Mutating a nanobody against a Chryseobacterium transposase

The target is the transposase IS111A/IS1328/IS1533 N-terminal domain-containing protein from Chryseobacterium.

Target sequence: MSKLSKKVIGVDVGAKFLTVSFTDNVNQDQVFNIQNNQRSILSFLKKFPTEDYCLAIEATGNYSSRILHLSLDNGFESSLINCMSVNIFQG

Starting nanobody, numbered sequentially: QVQLVESGGGLVQAGGSLRLSCTASGYISSLFIMAWYRQAPGKERELVAAIIGESLLNYADSVKGRFTISRDNTKNTVSLQMDSLKPEDTAVYYCNAGMLVGGVLSEPEFWGQGTQVTVSS

The two are predicted to dock like this:
Amino acid sequence: MSKLSKKVIGVDVGAKFLTVSFTDNVNQDQVFNIQNNQRSILSFLKKFPTEDYCLAIEATGNYSSRILHLSLDNGFESSLINCMSVNIFQG
Amino acid sequence: QVQLVESGGGLVQAGGSLRLSCTASGYISSLFIMAWYRQAPGKERELVAAIIGESLLNYADSVKGRFTISRDNTKNTVSLQMDSLKPEDTAVYYCNAGMLVGGVLSEPEFWGQGTQVTVSS
């Protein structure tokens, strides 16, 4: 059995909005915003295939815990990145 | 506001086919997400299929290879072709849509009233 590489959903976290970016099935980049609340995040997450996408969440403050928690609970591979450190999974 | 109207449900024998249709009407800006959900008695509503943007497709594992979602942007219509139907596909099927307003996915999302699909053995 092999695990296919997943495409990345980029999430730039603001207090009120999340900016979501992804590459679609014809390799075109798409960008849209959702409100940073549970209902909006769950609706968004349920529509993306977890086997094809993972989340890269840019932490720009303390507003990222909701999207991180909800995405992990809904089966996504998700990681926080910090643009000041330019490291994934490292300090 | 936006109204979603489903059609095409009914009674069919196992192995048969149905095509569901959902048309959006009203004040429509940019339909970004269109989807079908279903809810069987005693179960929670679950995603069946979604189109995100023009080409990103997502299907529940239980329907892959049997169901096909498609959209017609000129008519603001999303369709679900359901082939090789099984009794476990029996449910009320709901159309669901999200519209971009100023680049923001609308809240609340829009739901149709549902159409019954019954698959007999």

All structures and effects on binding here are a model's predictions, presumably reasonable but not measured.

The first design applies I52->K/S55->G/G103->P/V104->S to the starting nanobody, the initial working design. In CDR2, I52 packs against target F22, K47 and F48, and S55 hydrogen-bonds to target D24 and N25. In CDR3, G103 pairs backbones with target N33, and V104 rests on target F17 and N33. With these mutations, predicted binding appears greatly diminished, and the model cannot place the binder reliably. Lysine probably suits the aromatic patch poorly, and proline lacks the amide hydrogen often needed for backbone pairing.

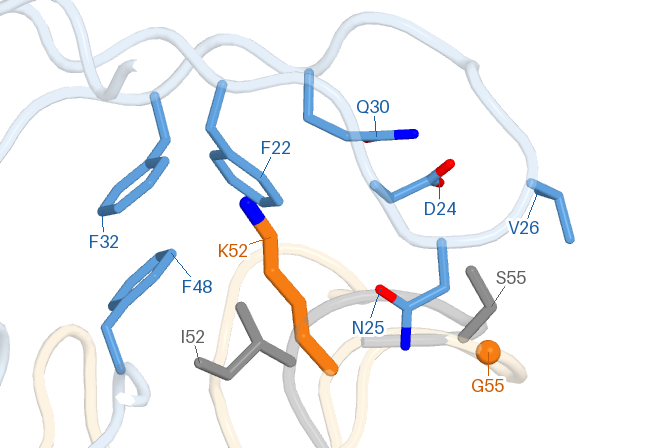
I52->K/S55->G overlaid on the earlier pose near target F22, D24 and F48, with old side chains gray, new ones orange and target residues blue. Here and below, any dashes link polar atoms that lie close in one sampled model; the description keeps to bonds found in a majority of the models.

Next comes F32->D/G98->E. The binder's F32, in CDR1, lies against target F22 and F32, while G98, in CDR3, has no steady contact. Given this pair, the binder is expected to bind worse. Its D32 holds no contact, although E98 gains a hydrogen bond to target S43 and a salt bridge to target K47. The lost aromatic packing may outweigh those gains here.

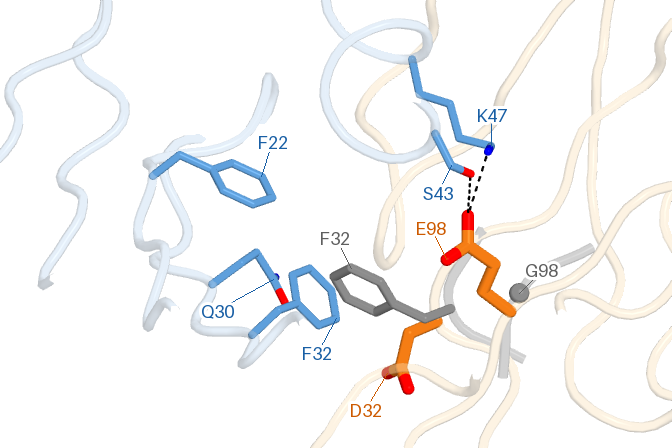
F32->D/G98->E with target F22, F32, S43 and K47.

I52->Y/V104->I/E107->P enlarges the binder's side chains at target F22/F48 and F17/N33, and replaces E107, a CDR3 residue that hydrogen-bonds to target N37 and S40. The likely effect is much weaker predicted binding. No dependable pose emerges. Tyrosine may crowd the space isoleucine fills, and proline cannot reproduce the glutamate's hydrogen bonds.

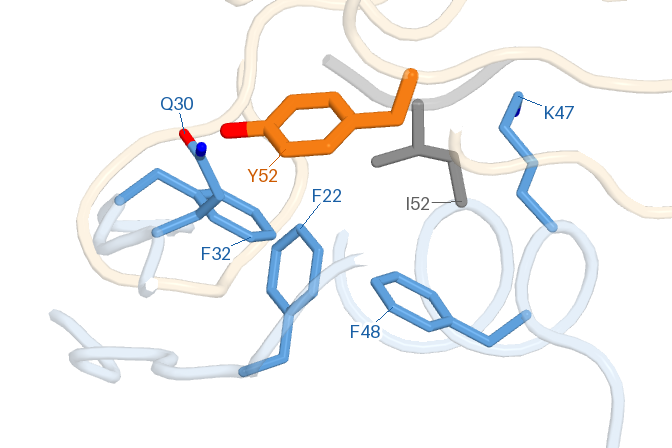
I52->Y overlaid on the earlier pose near target F22, K47 and F48.

The next design is F32->M/L56->Q/L105->I/E109->I. Like the binder's F32, L56 touches target F22, and it also reaches target F48 and Y53. L105 packs on target F32 and I34 and pairs backbones with target N33. E109 bonds to target S43 and K47. With these in place, the modelled binder plausibly binds far worse, and its position is uncertain. A polar group among aromatic rings and the loss of an acid beside a lysine could both contribute.

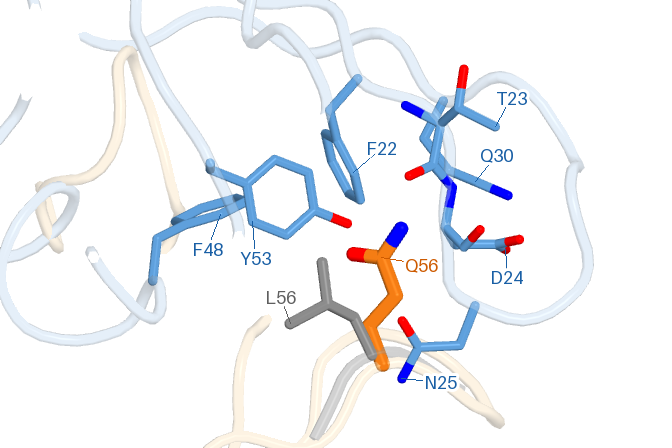
L56->Q overlaid on the earlier pose near target F22, F48 and Y53.

F32->Y/L56->M/N58->I/E107->K revisits the binder's aromatic packing at F32 and L56 and its hydrogen bonds at E107. It also replaces N58, in CDR2, which bonds to the backbone of target K47 and touches target P49. In the presence of these mutations, computed binding appears sharply diminished, without a settled pose. Isoleucine cannot make the asparagine's side-chain bond, and lysine at 107 brings positive charge near target R39.

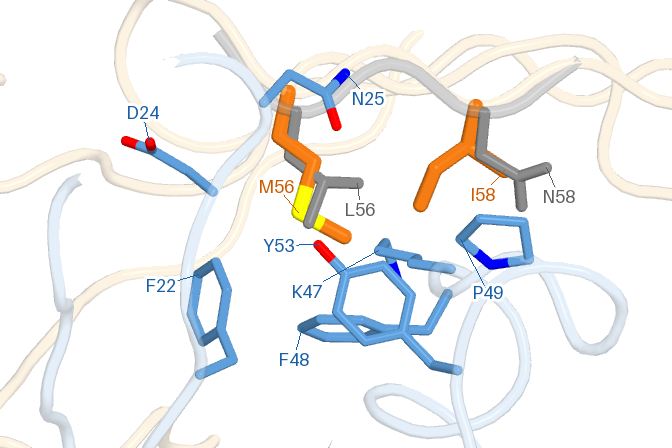
L56->M/N58->I overlaid on the earlier pose near target F22, K47, F48 and P49.

In F32->N/G53->L/V104->I/E107->L, the binder's G53, in CDR2, has no steady contact. The other residues meet target F22/F32, F17/N33 and N37/S40, respectively. So changed, the binder will likely bind far worse, according to the model, which finds no reliable placement. Removing an aromatic ring along with the glutamate's hydrogen bonds may explain this, but the mutations cannot be judged separately.

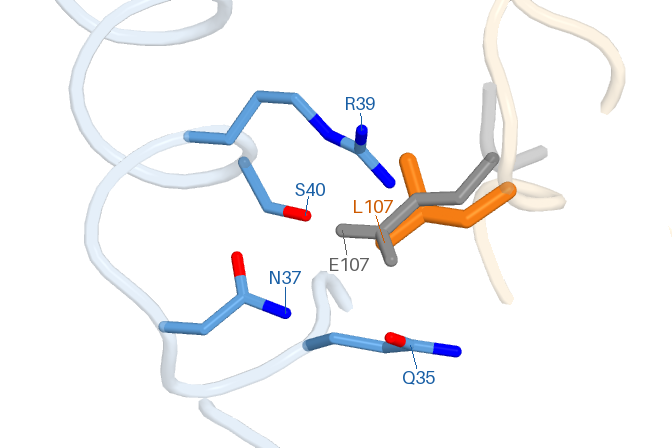
E107->L with target Q35, N37, R39 and S40.

F32->G/L105->T/E107->T shrinks binder side chains that meet target F22/F32, F32/I34 and N37/S40, respectively. The predicted effect is weaker binding, with the pose left in doubt. The binder probably loses hydrophobic cover over target F32 from both CDR1 and CDR3, and threonine may be too short to stand in for glutamate.

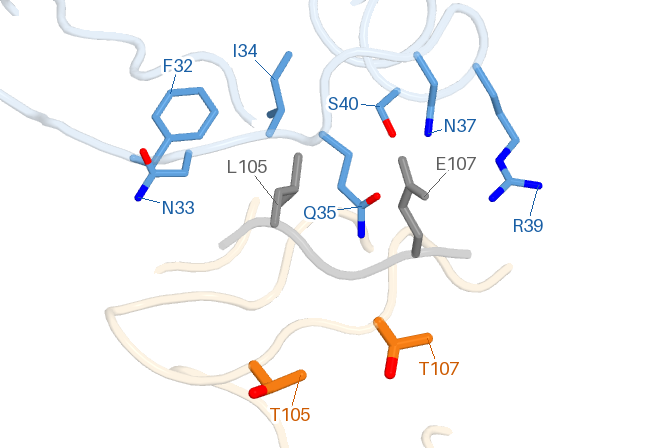
L105->T/E107->T overlaid on the earlier pose near target F32, I34, N37 and S40.

I33->R/A50->T/N58->L/V104->P follows. The binder's I33 (CDR1), A50 (CDR2) and N58 all touch target K47, and V104 lies on target F17 and N33. With this set, the binder is predicted to bind far worse. No convincing complex forms. Arginine may repel the target lysine, leucine gives up the bond to its backbone, and proline could distort the CDR3 stretch alongside target N33.

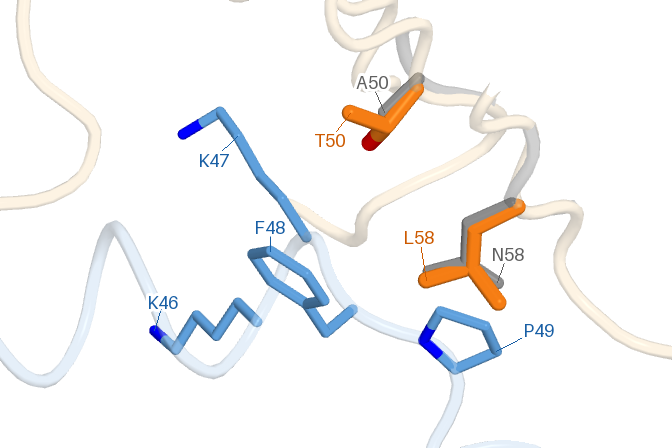
A50->T/N58->L overlaid on the earlier pose near target K46, K47 and P49.

The starting nanobody next receives G53->L/L57->T/P108->D. Its G53 and P108 have no steady contact, and L57, in CDR2, only grazes target N25 and P49. In the presence of these mutations, predicted binding appears enhanced. L53 packs against target Q30, T57 hydrogen-bonds to target N25, and D108 stays free. The binder's I52 loses touch with target F22 and K47, and G103 gives up part of its bonding to target N33. The new CDR2 contacts probably outweigh these losses, with threonine offering the target asparagine a hydroxyl that leucine lacks. This becomes the working design.

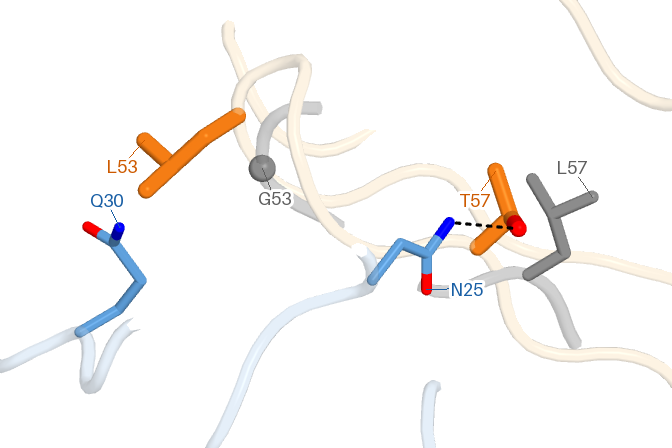
G53->L/L57->T with target N25 and Q30.

L100->I/V101->E changes neighbouring CDR3 residues, neither in steady contact with the target. Given this pair, the binder is expected to bind better than the working design. I100 now packs on target F32, while E101 makes no lasting contact. The binder's I52 regains target F22, and E107 picks up target Q35 and R39. Isoleucine's branching may present a better surface to the aromatic ring, though the glutamate could also help by shifting the loop. Both mutations join the working design.

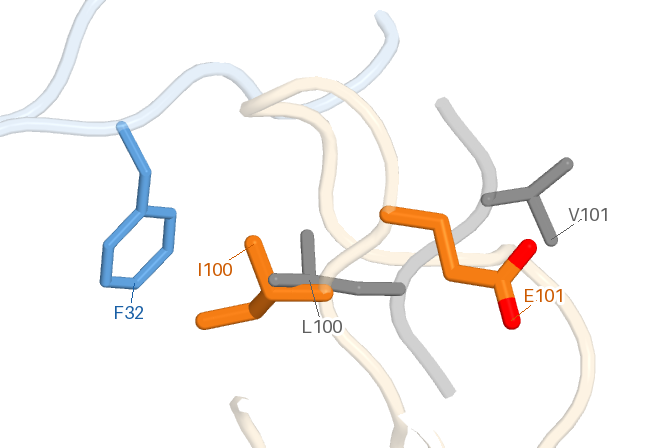
L100->I/V101->E with target F32.

E54->R/G98->E alters a CDR2 and a CDR3 residue, both without steady target contacts. The likely effect, as computed, is much weaker binding. The pose is too uncertain for contacts to explain the drop, and the charge reversal at 54 cannot be separated from the loss of a flexible glycine at 98.

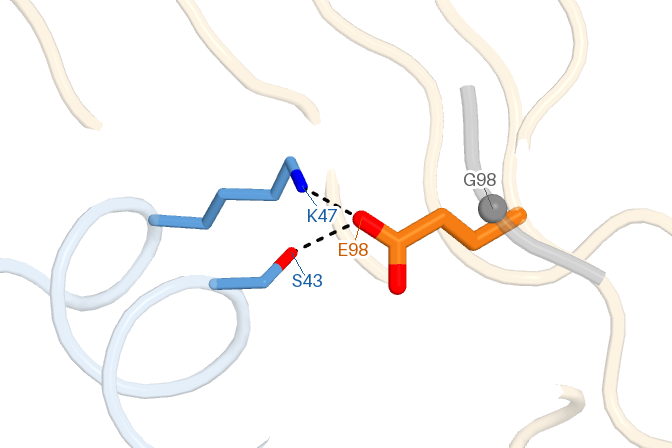
G98->E with target S43 and K47.

G98->E/M99->L pairs that glutamate with a change at M99, which like G98 has no steady hold on the target. With both in place, the modelled binder plausibly binds far worse. E98 again bonds to target S43 and K47, L99 stays free, and L56 gains target Y53. However, framework Y37 loses its bond to the backbone of target K46, framework L47 leaves target P49, and I52 leaves target F22. A shift in how the binder sits may cost more than the salt bridge provides.

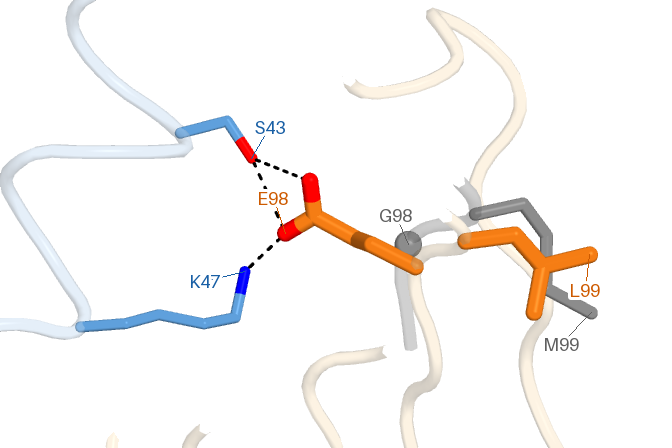
G98->E/M99->L with target S43 and K47.

The next design is I33->Q/I52->R/L53->R/I100->N. In the working design, I33 touches target F32 and K47, I52 target F22 and F48, L53 target Q30, and I100 target F32. With these mutations, predicted binding appears severely diminished, and the binder has no clear placement. Polar and charged groups are probably poor replacements over this largely aromatic surface.

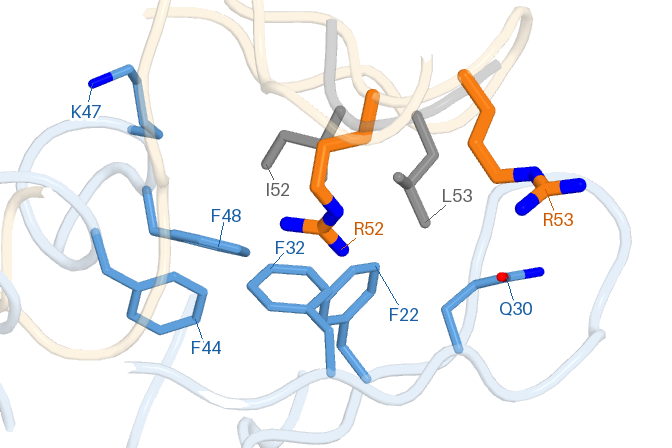
I52->R/L53->R overlaid on the earlier pose near target F22, Q30, F32 and F48.

I33->M/I52->V swaps the binder's isoleucines at target F32/K47 and F22/F48 for other hydrophobic residues. Given these, the binder is predicted to bind far worse. M33 keeps target K47 but loses target F32, and V52 touches target K47 and F48 but misses F22. The binder's F32 reaches target F32, and L53 reaches target F22 and D24, yet framework Y37 and L47 lose contacts along target K46 to P49. Shape seems to matter here as well as hydrophobicity.

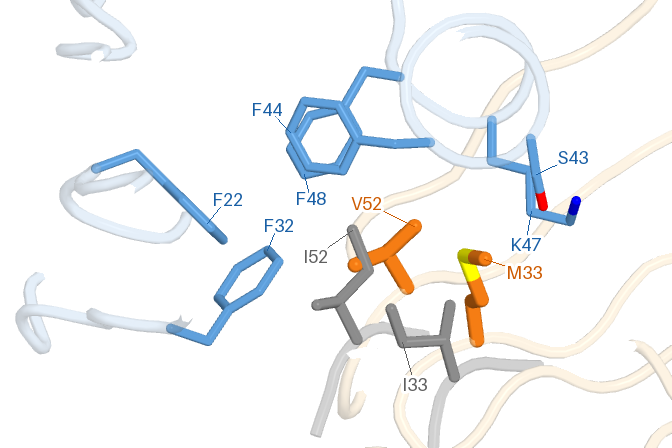
I33->M/I52->V with target F22, F32, K47 and F48.

In A50->L/L56->I/Y59->G/D108->L, the binder's A50 sits against target K47, and L56 against target F22, D24 and F48. Y59 only brushes target P49 and D52, as D108 does target R39. The expected effect is much weaker binding, with no trustworthy pose. Leucine may be too bulky beside the target lysine, and glycine at 59 could loosen the strand leaving CDR2.

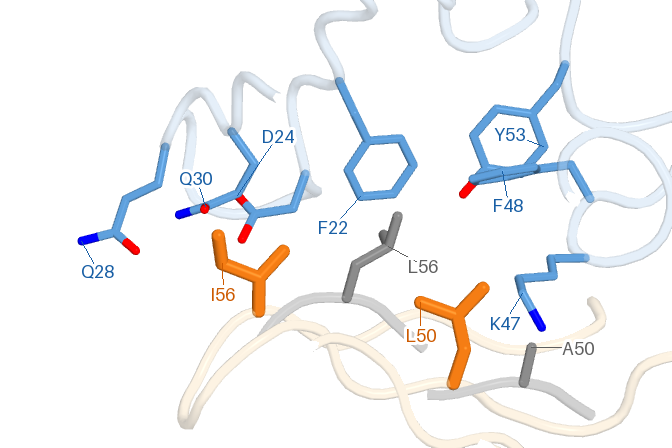
A50->L/L56->I near target F22, D24, K47 and F48.

F32->D/M34->L/S55->K/G98->E comes next. In the working design, F32, M34 and G98 have no steady target contact, while S55 hydrogen-bonds to target D24 and pairs backbones with target N25. With these mutations in place, the modelled binder plausibly binds better. K55 packs against target D24 and keeps the backbone pairing, T57 adds a backbone bond to target N25, and E98 bonds to target S43 and K47. D32 and L34 make no steady contact. The binder's L105 leaves target F32, and E109 leaves target S43.

F32->D/G98->E lowered predicted binding in the starting nanobody, but the binder's F32 now has no steady packing to lose. Lysine may also suit the acidic target D24, although no salt bridge is seen. Since E98 appears in designs with opposite outcomes, its value seems to depend on its surroundings. All the mutations in this design are kept.

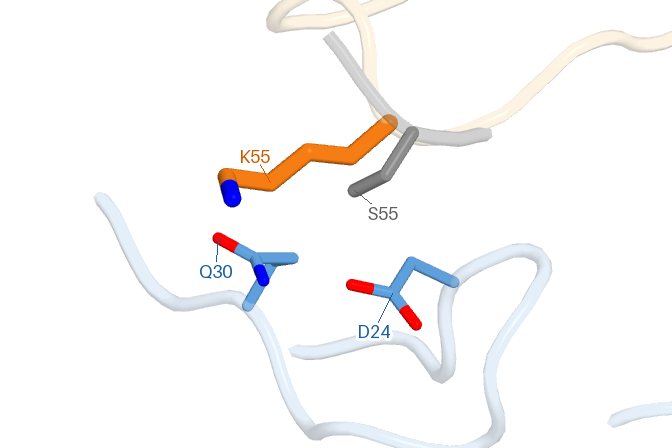
S55->K with target D24 and Q30.

This last design is the best overall, with a confidently modelled interface and far better predicted binding than the start. It carries F32->D/M34->L/G53->L/S55->K/L57->T/G98->E/L100->I/V101->E/P108->D.

Final sequence: QVQLVESGGGLVQAGGSLRLSCTASGYISSLDILAWYRQAPGKERELVAAIILEKLTNYADSVKGRFTISRDNTKNTVSLQMDSLKPEDTAVYYCNAEMIEGGVLSEDEFWGQGTQVTVSS

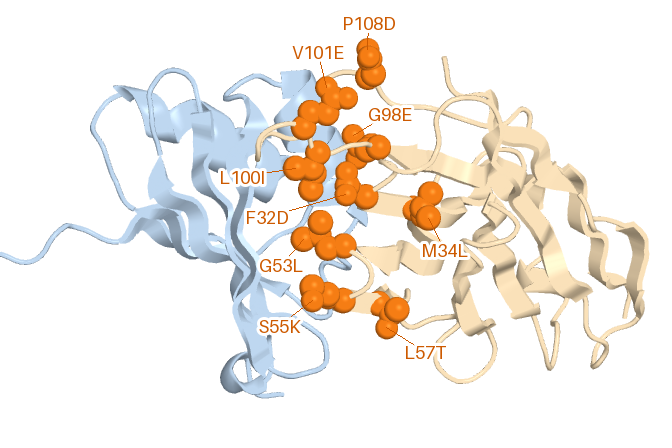
The final complex, with the target pale blue, the binder pale orange and side chains that differ from the start as orange spheres.

The predictions favor a binder that encloses target K47, with compact nonpolar side chains at I33, A35, L47 and A50, hydrogen bonds from Y37, N58 and N96, and acids at E109 and, in the right context, E98. Target F22, F32 and F48 call for well-fitted aliphatic residues, supplied by the binder's I52, L53, L56 and I100. At target N25, the model favors backbone pairing from position 55 and a small hydroxyl side chain at 57. In CDR3, it favors keeping G103 and L105 paired with the backbone of target N33, V104 against target F17, and E107 bonding near target Q35 and N37.

The predictions weigh against charged or polar replacements at 52 and 56, extra bulk or positive charge beside target K47, prolines along the contacting stretch of CDR3, and loss of E107. Even conservative swaps at 33 and 52 fare badly together. Every gain comes from a design that mostly changes residues with little or no contact and leaves these anchors in place. Because mutations always come in groups, each single-position preference remains an inference.